# Shaping a nanobody against an Actinopolyspora cysteine-rich secretory protein

The surface this nanobody covers is a patch of strands, loops and helices on a cysteine-rich secretory protein family protein from Actinopolyspora. It offers histidines, hydrophobic side chains and charged groups.

Target sequence: MAGERADQHVAADDEDGSGGDDRAERPGEPAEPDRARRMLRLTNRARARAGCPKLRLNEVLNEAARRHSAQMARRNYLGHRGTNGTDHVARAKRAGYPSVYVGENVAAGNADAARTFRQWLNSPGHRENILNCSFTELGVGYAKDADSEWTHYWTQMFGDIDAKG

Starting nanobody (VHH): QVQLQESGGGLVQPGGSLRLSCAASGLTFSPEFMSWYRQAPGKERELVATTISIGDRTQYADSVKGRFTISRDNAKNTVSLQMNSLKPEDTAVYYCNLDGAPRGLSSEYWGQGTQVTVSS

Structure prediction before any mutation:
Amino acid sequence: MAGERADQHVAADDEDGSGGDDRAERPGEPAEPDRARRMLRLTNRARARAGCPKLRLNEVLNEAARRHSAQMARRNYLGHRGTNGTDHVARAKRAGYPSVYVGENVAAGNADAARTFRQWLNSPGHRENILNCSFTELGVGYAKDADSEWTHYWTQMFGDIDAKG
Amino acid sequence: QVQLQESGGGLVQPGGSLRLSCAASGLTFSPEFMSWYRQAPGKERELVATTISIGDRTQYADSVKGRFTISRDNAKNTVSLQMNSLKPEDTAVYYCNLDGAPRGLSSEYWGQGTQVTVSS
Repeated sequence: MAGERADQHVAADDEDGSGGDDRAERPGEPAEPDRARRMLRLTNRARARAGCPKLRLNEVLNEAARRHSAQMARRNYLGHRGTNGTDHVARAKRAGYPSVYVGENVAAGNADAARTFRQWLNSPGHRENILNCSFTELGVGYAKDADSEWTHYWTQMFGDIDAKG
Repeated sequence: QVQLQESGGGLVQPGGSLRLSCAASGLTFSPEFMSWYRQAPGKERELVATTISIGDRTQYADSVKGRFTISRDNAKNTVSLQMNSLKPEDTAVYYCNLDGAPRGLSSEYWGQGTQVTVSS
């Protein structure tokens, strides 16, 4: 099925196995909930070291992040600009998130959540989002397109569910 | 306030070259994405080239690969586009675009555009 090939690299390596491809012993790629949980653990570990509260996964933010990753993969680009020029706040709102206090990190090239997270953590602007103690929620998106330049696209969305304005 | 100053557009013969430049002022951070877009008459705006700070990567539209080179000067917050072997199909308004890692409201900025015309 062509759709699931989009998740091939998050084949980072939980080994849940869902069916083979042409490499008989290689398990299937991780399911999206496994990717989101792994990214949450990585993010919360870094936040704990910085003295920030733990984030909780939020399915509205997951949906927004997944859609953006899919668009970046399909349209072969990396950036915060979405369909029709929408920004990350507009995308979260369209998915139903009630707060405008939303941050976003994007990355491409690595199938593995941990490598992607380390790239963000080593980047000052991205690190500021990760270590912003005001955020309370996290959404995680991943998409794969073998015809795109970098194959693997990630979106990390942060929200403060109770923030105004 | 962030302002973008574009320069370098103009009229050129097929096969010629132009260099576009975009200088940003008022930034308090280094943008993650510095890009050039273009819009030809009757067409949608399209990405031409981008620089990506993480990993020091660049990306080009297929139609310009090998002919255009994007570069950035992080100390001056300047992005440039060297355009060689120009074709009539490259005729468009070229826009500078900067985008950071969003920390709330928008971190995207656009220039006013500069016309590039390649006469046949």

All structures and binding effects here are computed predictions, and none is a measurement. Each candidate makes one swap in the template, the best design so far. Numbering is sequential along each chain, without an antibody scheme, and residues belong to the binder unless assigned to the target.

## The CDR2 and CDR3 loops

Applied to this binder, I54G in CDR2 is predicted to be highly detrimental to binding. I54 rests against target Q119, whereas glycine finds no steady partner. The binder shifts, R57 loses its hydrogen bond to the backbone of target A108, and although some new contacts form, E108 comes near the like charge of target D87. The isoleucine probably helps seat the loop.

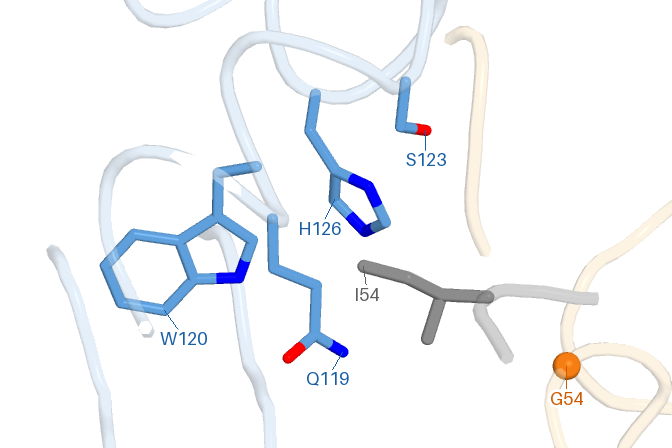
I54G beside target Q119, W120 and H126, with the old side chain gray, the new one orange and target residues blue. These views use one predicted model apiece and draw its polar contacts as dashes; the text goes by what most predictions agree on, which may be fewer bonds.

If P102V were made in CDR3, binding would probably be compromised. Proline only grazes target H88, G103 and N129, while valine gains a backbone hydrogen bond to target H88. Proline's restraint on the loop may be worth more than that bond.

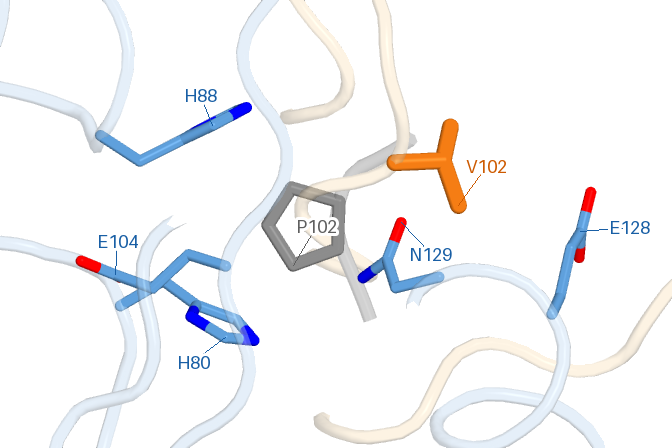
P102V near target H80, H88, E104 and N129.

Following T58W in CDR2, predicted binding is reduced. Threonine lightly brushes target E149 and W150. Tryptophan instead lies against target G3, E4 and R5, with a backbone hydrogen bond to the glycine. Neighbouring Q59 gains contacts with target Y77 and L78 but loses its hydrogen bond to target E149. Pinning the target's probably flexible N-terminus may bring little reward.

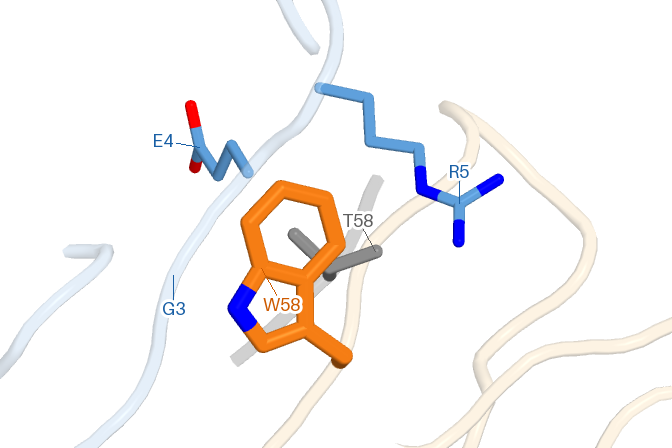
T58W with target G3, E4 and R5.

Following R103F in CDR3, the target is expected to be bound less well than by the template. Arginine skims target Y101, V102, E128 and N129, and phenylalanine settles against that glutamate. An acidic neighbour may prefer even a loosely placed positive charge to a nonpolar ring.

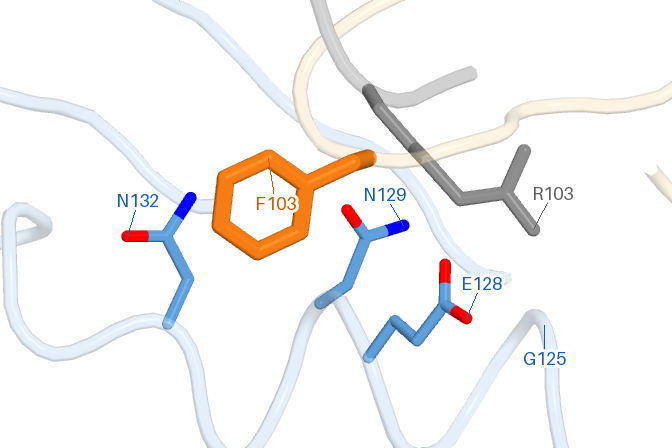
R103F near target G125, E128 and N129.

If D99Q in CDR3 is tested, it should come out ahead of the template. Both side chains lie against target H80, but glutamine is longer and uncharged. E32 gains a hydrogen bond to that histidine, P102 meets target E104 and R103 meets target E128, while F33 leaves target V106. The benefit may come from this wider settling of the loops. D99Q is carried forward.

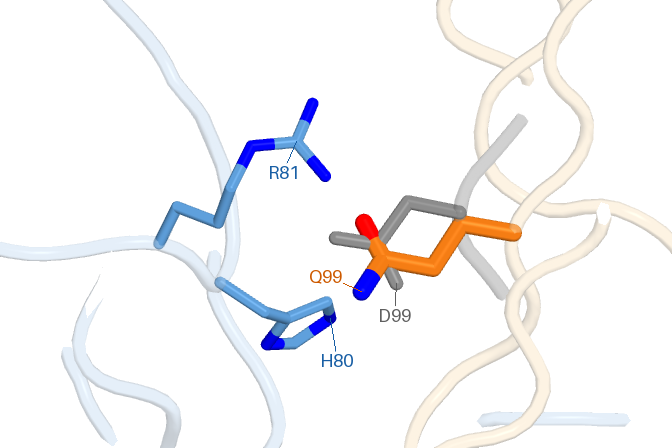
D99Q beside target H80 and R81.

## Around target R81 and the histidines

Applied to the new template, E108R in CDR3 is predicted to be highly detrimental. Glutamate forms a salt bridge with target R81, whereas arginine brings a like charge and hardly any contact. The binder shifts: framework Y37 finds new partners, but E32 loses target H80 and H126, and I52 loses target L78. The charge pair appears to help position the whole interface.

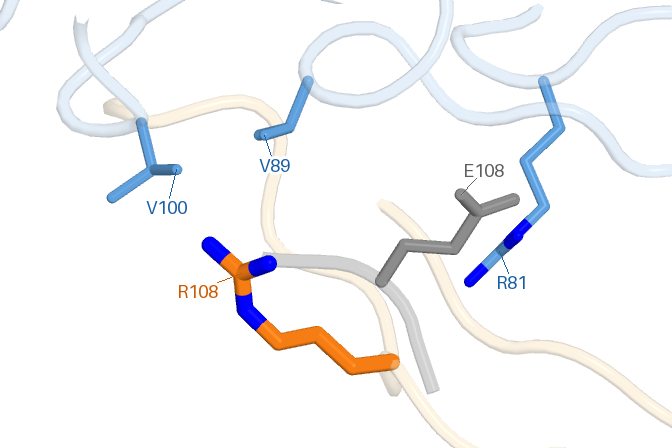
E108R near target R81, V89 and V100, with the old binder laid onto the new pose.

If A101T were made in CDR3, binding would probably be about the same. Alanine sits loosely among several target residues. Threonine fits more closely against target G125 and H126, but P102 loses contact with target E104. Gain and loss may cancel, and the template keeps alanine.

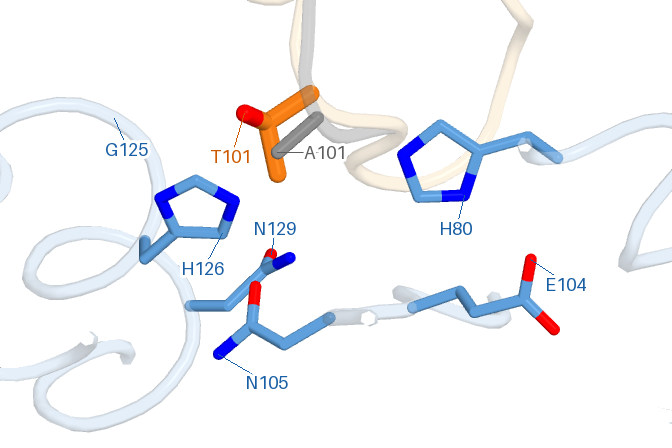
A101T among target H80, E104, G125 and H126.

Following F33Y in CDR1, modelled binding is reduced. Phenylalanine lies across target L78, G79 and H80. Tyrosine keeps only the histidine, adding a hydrogen bond to it, while E32 trades its hydrogen bonds to target H80 and H126 for one to target S123. The added hydroxyl seems to cost nonpolar packing and disturb existing polar contacts.

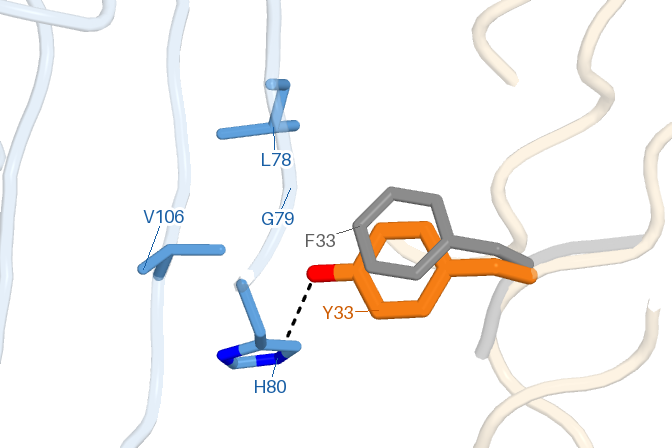
F33Y with target L78, G79, H80 and V106.

## CDR2 between target Q119 and W150

Following I54F, the target is predicted to be bound less well than by the template. In this template, I54 touches target Q119, W120 and H126. Phenylalanine loses the tryptophan, although F33 regains target V106. Taken with the glycine candidate, this suggests a site that suits a branched, medium-sized side chain better than a gap or a flat ring.

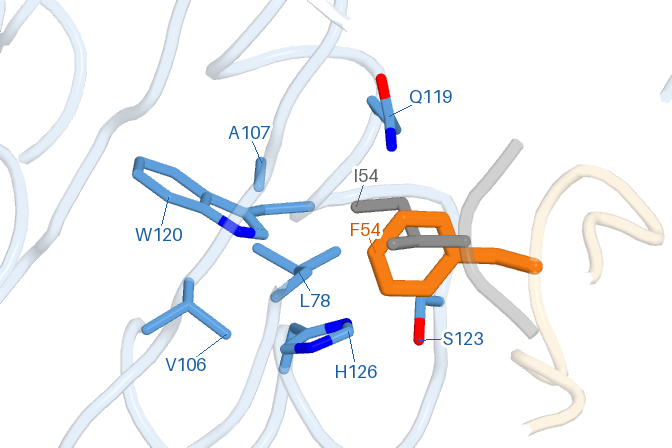
I54F near target V106, Q119, W120 and H126.

If G55I is tested, it should come out ahead of the template. Glycine scarcely reaches target Q119, whereas isoleucine nestles against target L78 and W150. A101 also closes onto target H126. Covering the hydrophobic pair plausibly outweighs the loss of hydrogen bonds from E32 to target H80 and from R57 to the backbone of target A108. G55I joins D99Q in the template.

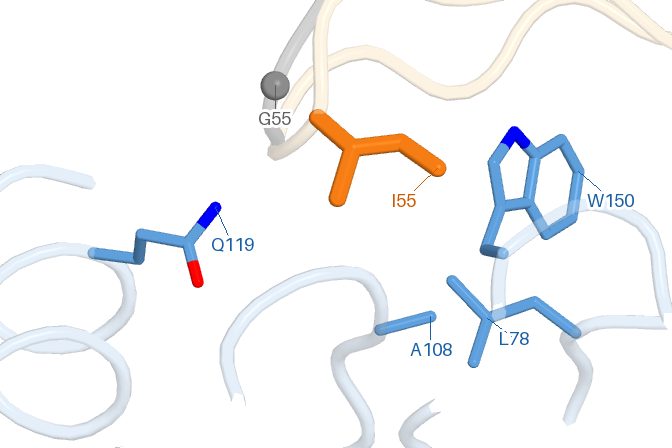
G55I with target L78, A108, Q119 and W150.

## CDR3 and CDR2 across the target face

Applied to this template, E108Y is predicted to be detrimental to binding. Tyrosine leans against target R81 but cannot reproduce glutamate's salt bridge. E32 recovers its hydrogen bond to target H80, apparently too little to make up for the missing charge pair.

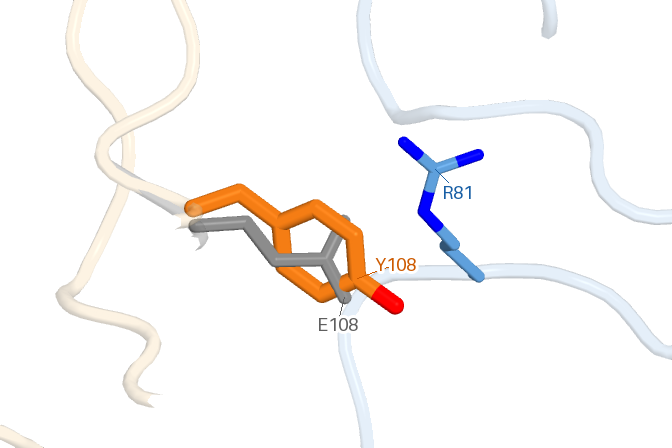
E108Y beside target R81.

If P102E were made, binding would probably be compromised. Proline now fits against target H80, H88 and E104, and its backbone hydrogen-bonds to target E104 and N129. Glutamate keeps those bonds but loses the packing against target E104. Like charges may contribute, but since valine also falls behind, the proline ring's shape and rigidity offer the simpler explanation.

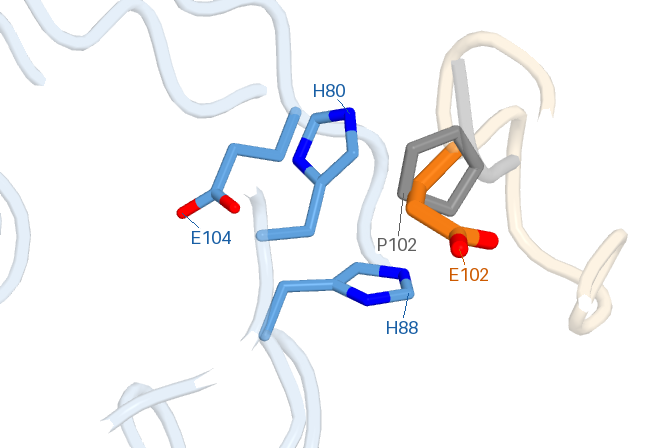
P102E with target H80, H88 and E104.

Following R57L in CDR2, predicted binding is greatly reduced. Arginine and leucine both lie against target W150, so the contacts do not explain the drop. One possibility is that arginine's positive charge attracts the aromatic ring, a cation–π interaction unavailable to leucine.

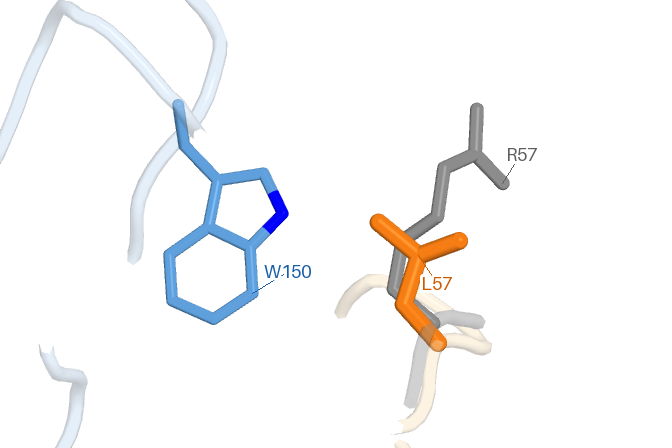
R57L beside target W150.

Following A101H, the target is expected to be bound about as well as by the template. Alanine touches target H126, and histidine adds target G125, but P102 again loses its packing against target E104. As with threonine, extra bulk seems merely to exchange one contact for another, and alanine stays.

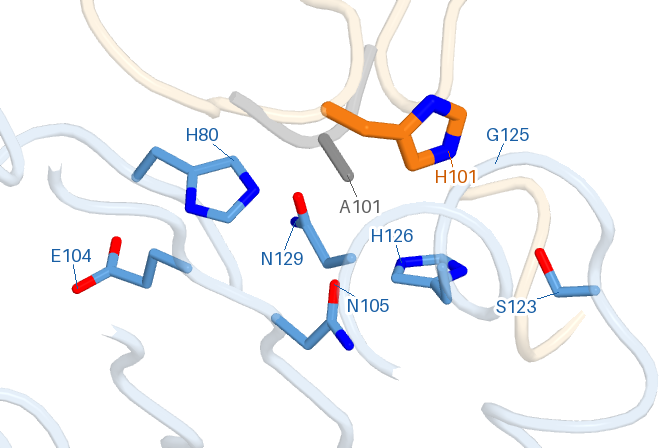
A101H among target E104, G125, H126 and N129.

If G100N in CDR3 is tested, it should come out behind the template. Neither residue makes more than glancing contact with target H80, but the neighbours rearrange. A101 leaves target H126 for target H80 and H88, both of which P102 loses. Glycine may permit a backbone shape that places these neighbours well.

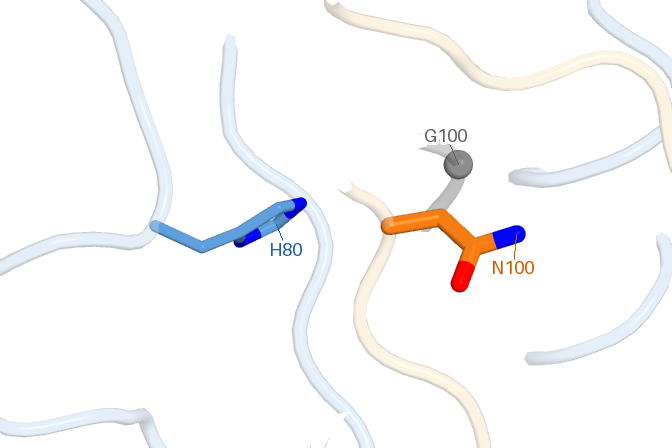
G100N near target H80.

Applied to this binder, Q99N is predicted to be detrimental. Asparagine keeps the amide but is one methylene shorter, and contact with target H80 nearly vanishes, though F33 regains target V106. Glutamine is favored over both aspartate and asparagine, suggesting that reach matters and neutrality alone is insufficient.

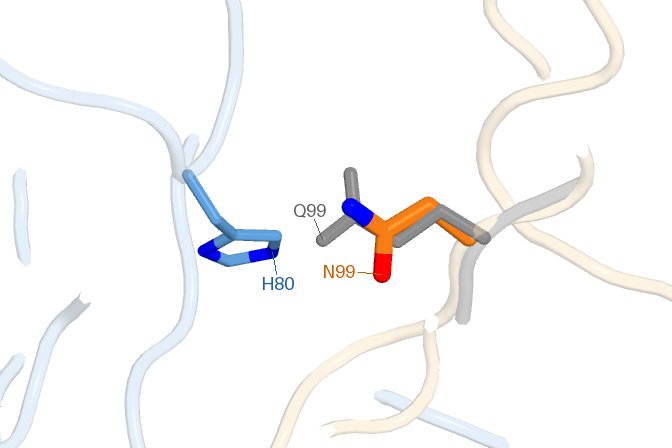
Q99N near target H80.

If I52M were made in CDR2, binding would probably be essentially untouched. Methionine covers target L78 and W150 as isoleucine does, while F33 gains target V106 and I55 gains target A108. Either hydrophobic shape appears adequate, and the template keeps isoleucine.

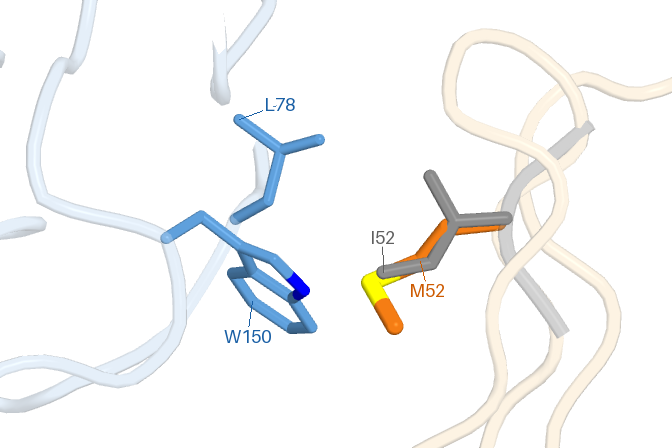
I52M with target L78 and W150.

Following E108H, computed binding is greatly reduced. The salt bridge to target R81 disappears, and histidine lies against target D87 instead. A101 and P102 also lose their packing against target H126 and E104, respectively. Arginine, tyrosine and histidine all lack glutamate's negative charge, the likeliest shared reason for their losses.

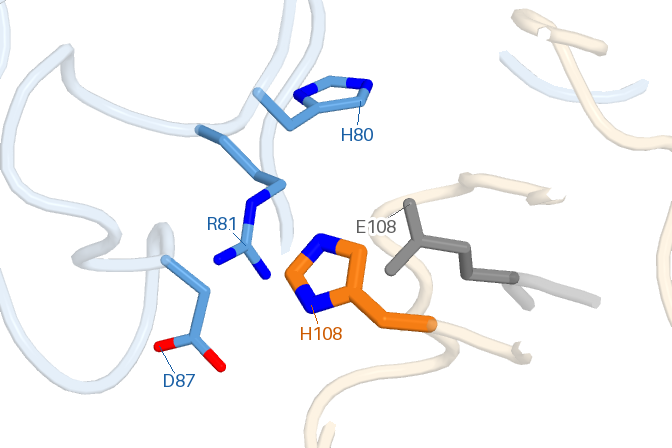
E108H near target H80, R81 and D87.

## The whole interface

The best design carries D99Q and G55I. It is predicted to bind better than the starting nanobody, and its interface is modelled with confidence.

Final nanobody: QVQLQESGGGLVQPGGSLRLSCAASGLTFSPEFMSWYRQAPGKERELVATTISIIDRTQYADSVKGRFTISRDNAKNTVSLQMNSLKPEDTAVYYCNLQGAPRGLSSEYWGQGTQVTVSS

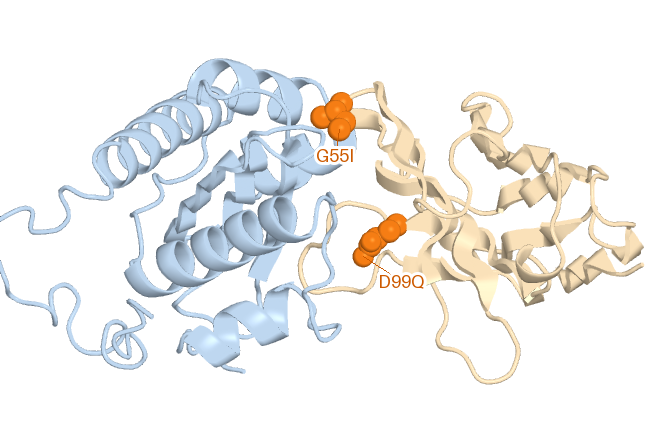
The final complex, with the target pale blue, the binder pale orange and the side chains changed by G55I and D99Q as orange spheres.

The predictions favor hydrophobic cover over target L78 and W150, supplied by isoleucine at 55 and isoleucine or methionine at 52. Nearby they favor phenylalanine at 33 across target L78, G79 and H80, isoleucine at 54 against target Q119, W120 and H126, and arginine at 57 against target W150.

In CDR3 they favor glutamate at 108 to pair with target R81, glutamine at 99 to reach target H80, and glycine at 100 with proline at 102, probably to shape the loop along the target's strand. Position 101 accepts alanine, threonine or histidine.

The largest predicted penalties come from removing the side chain at 54, putting leucine at 57, or putting arginine or histidine at 108. New aromatic side chains at 33, 54, 58, 103 and 108 are also disfavored in the forms tried, even where they add a contact.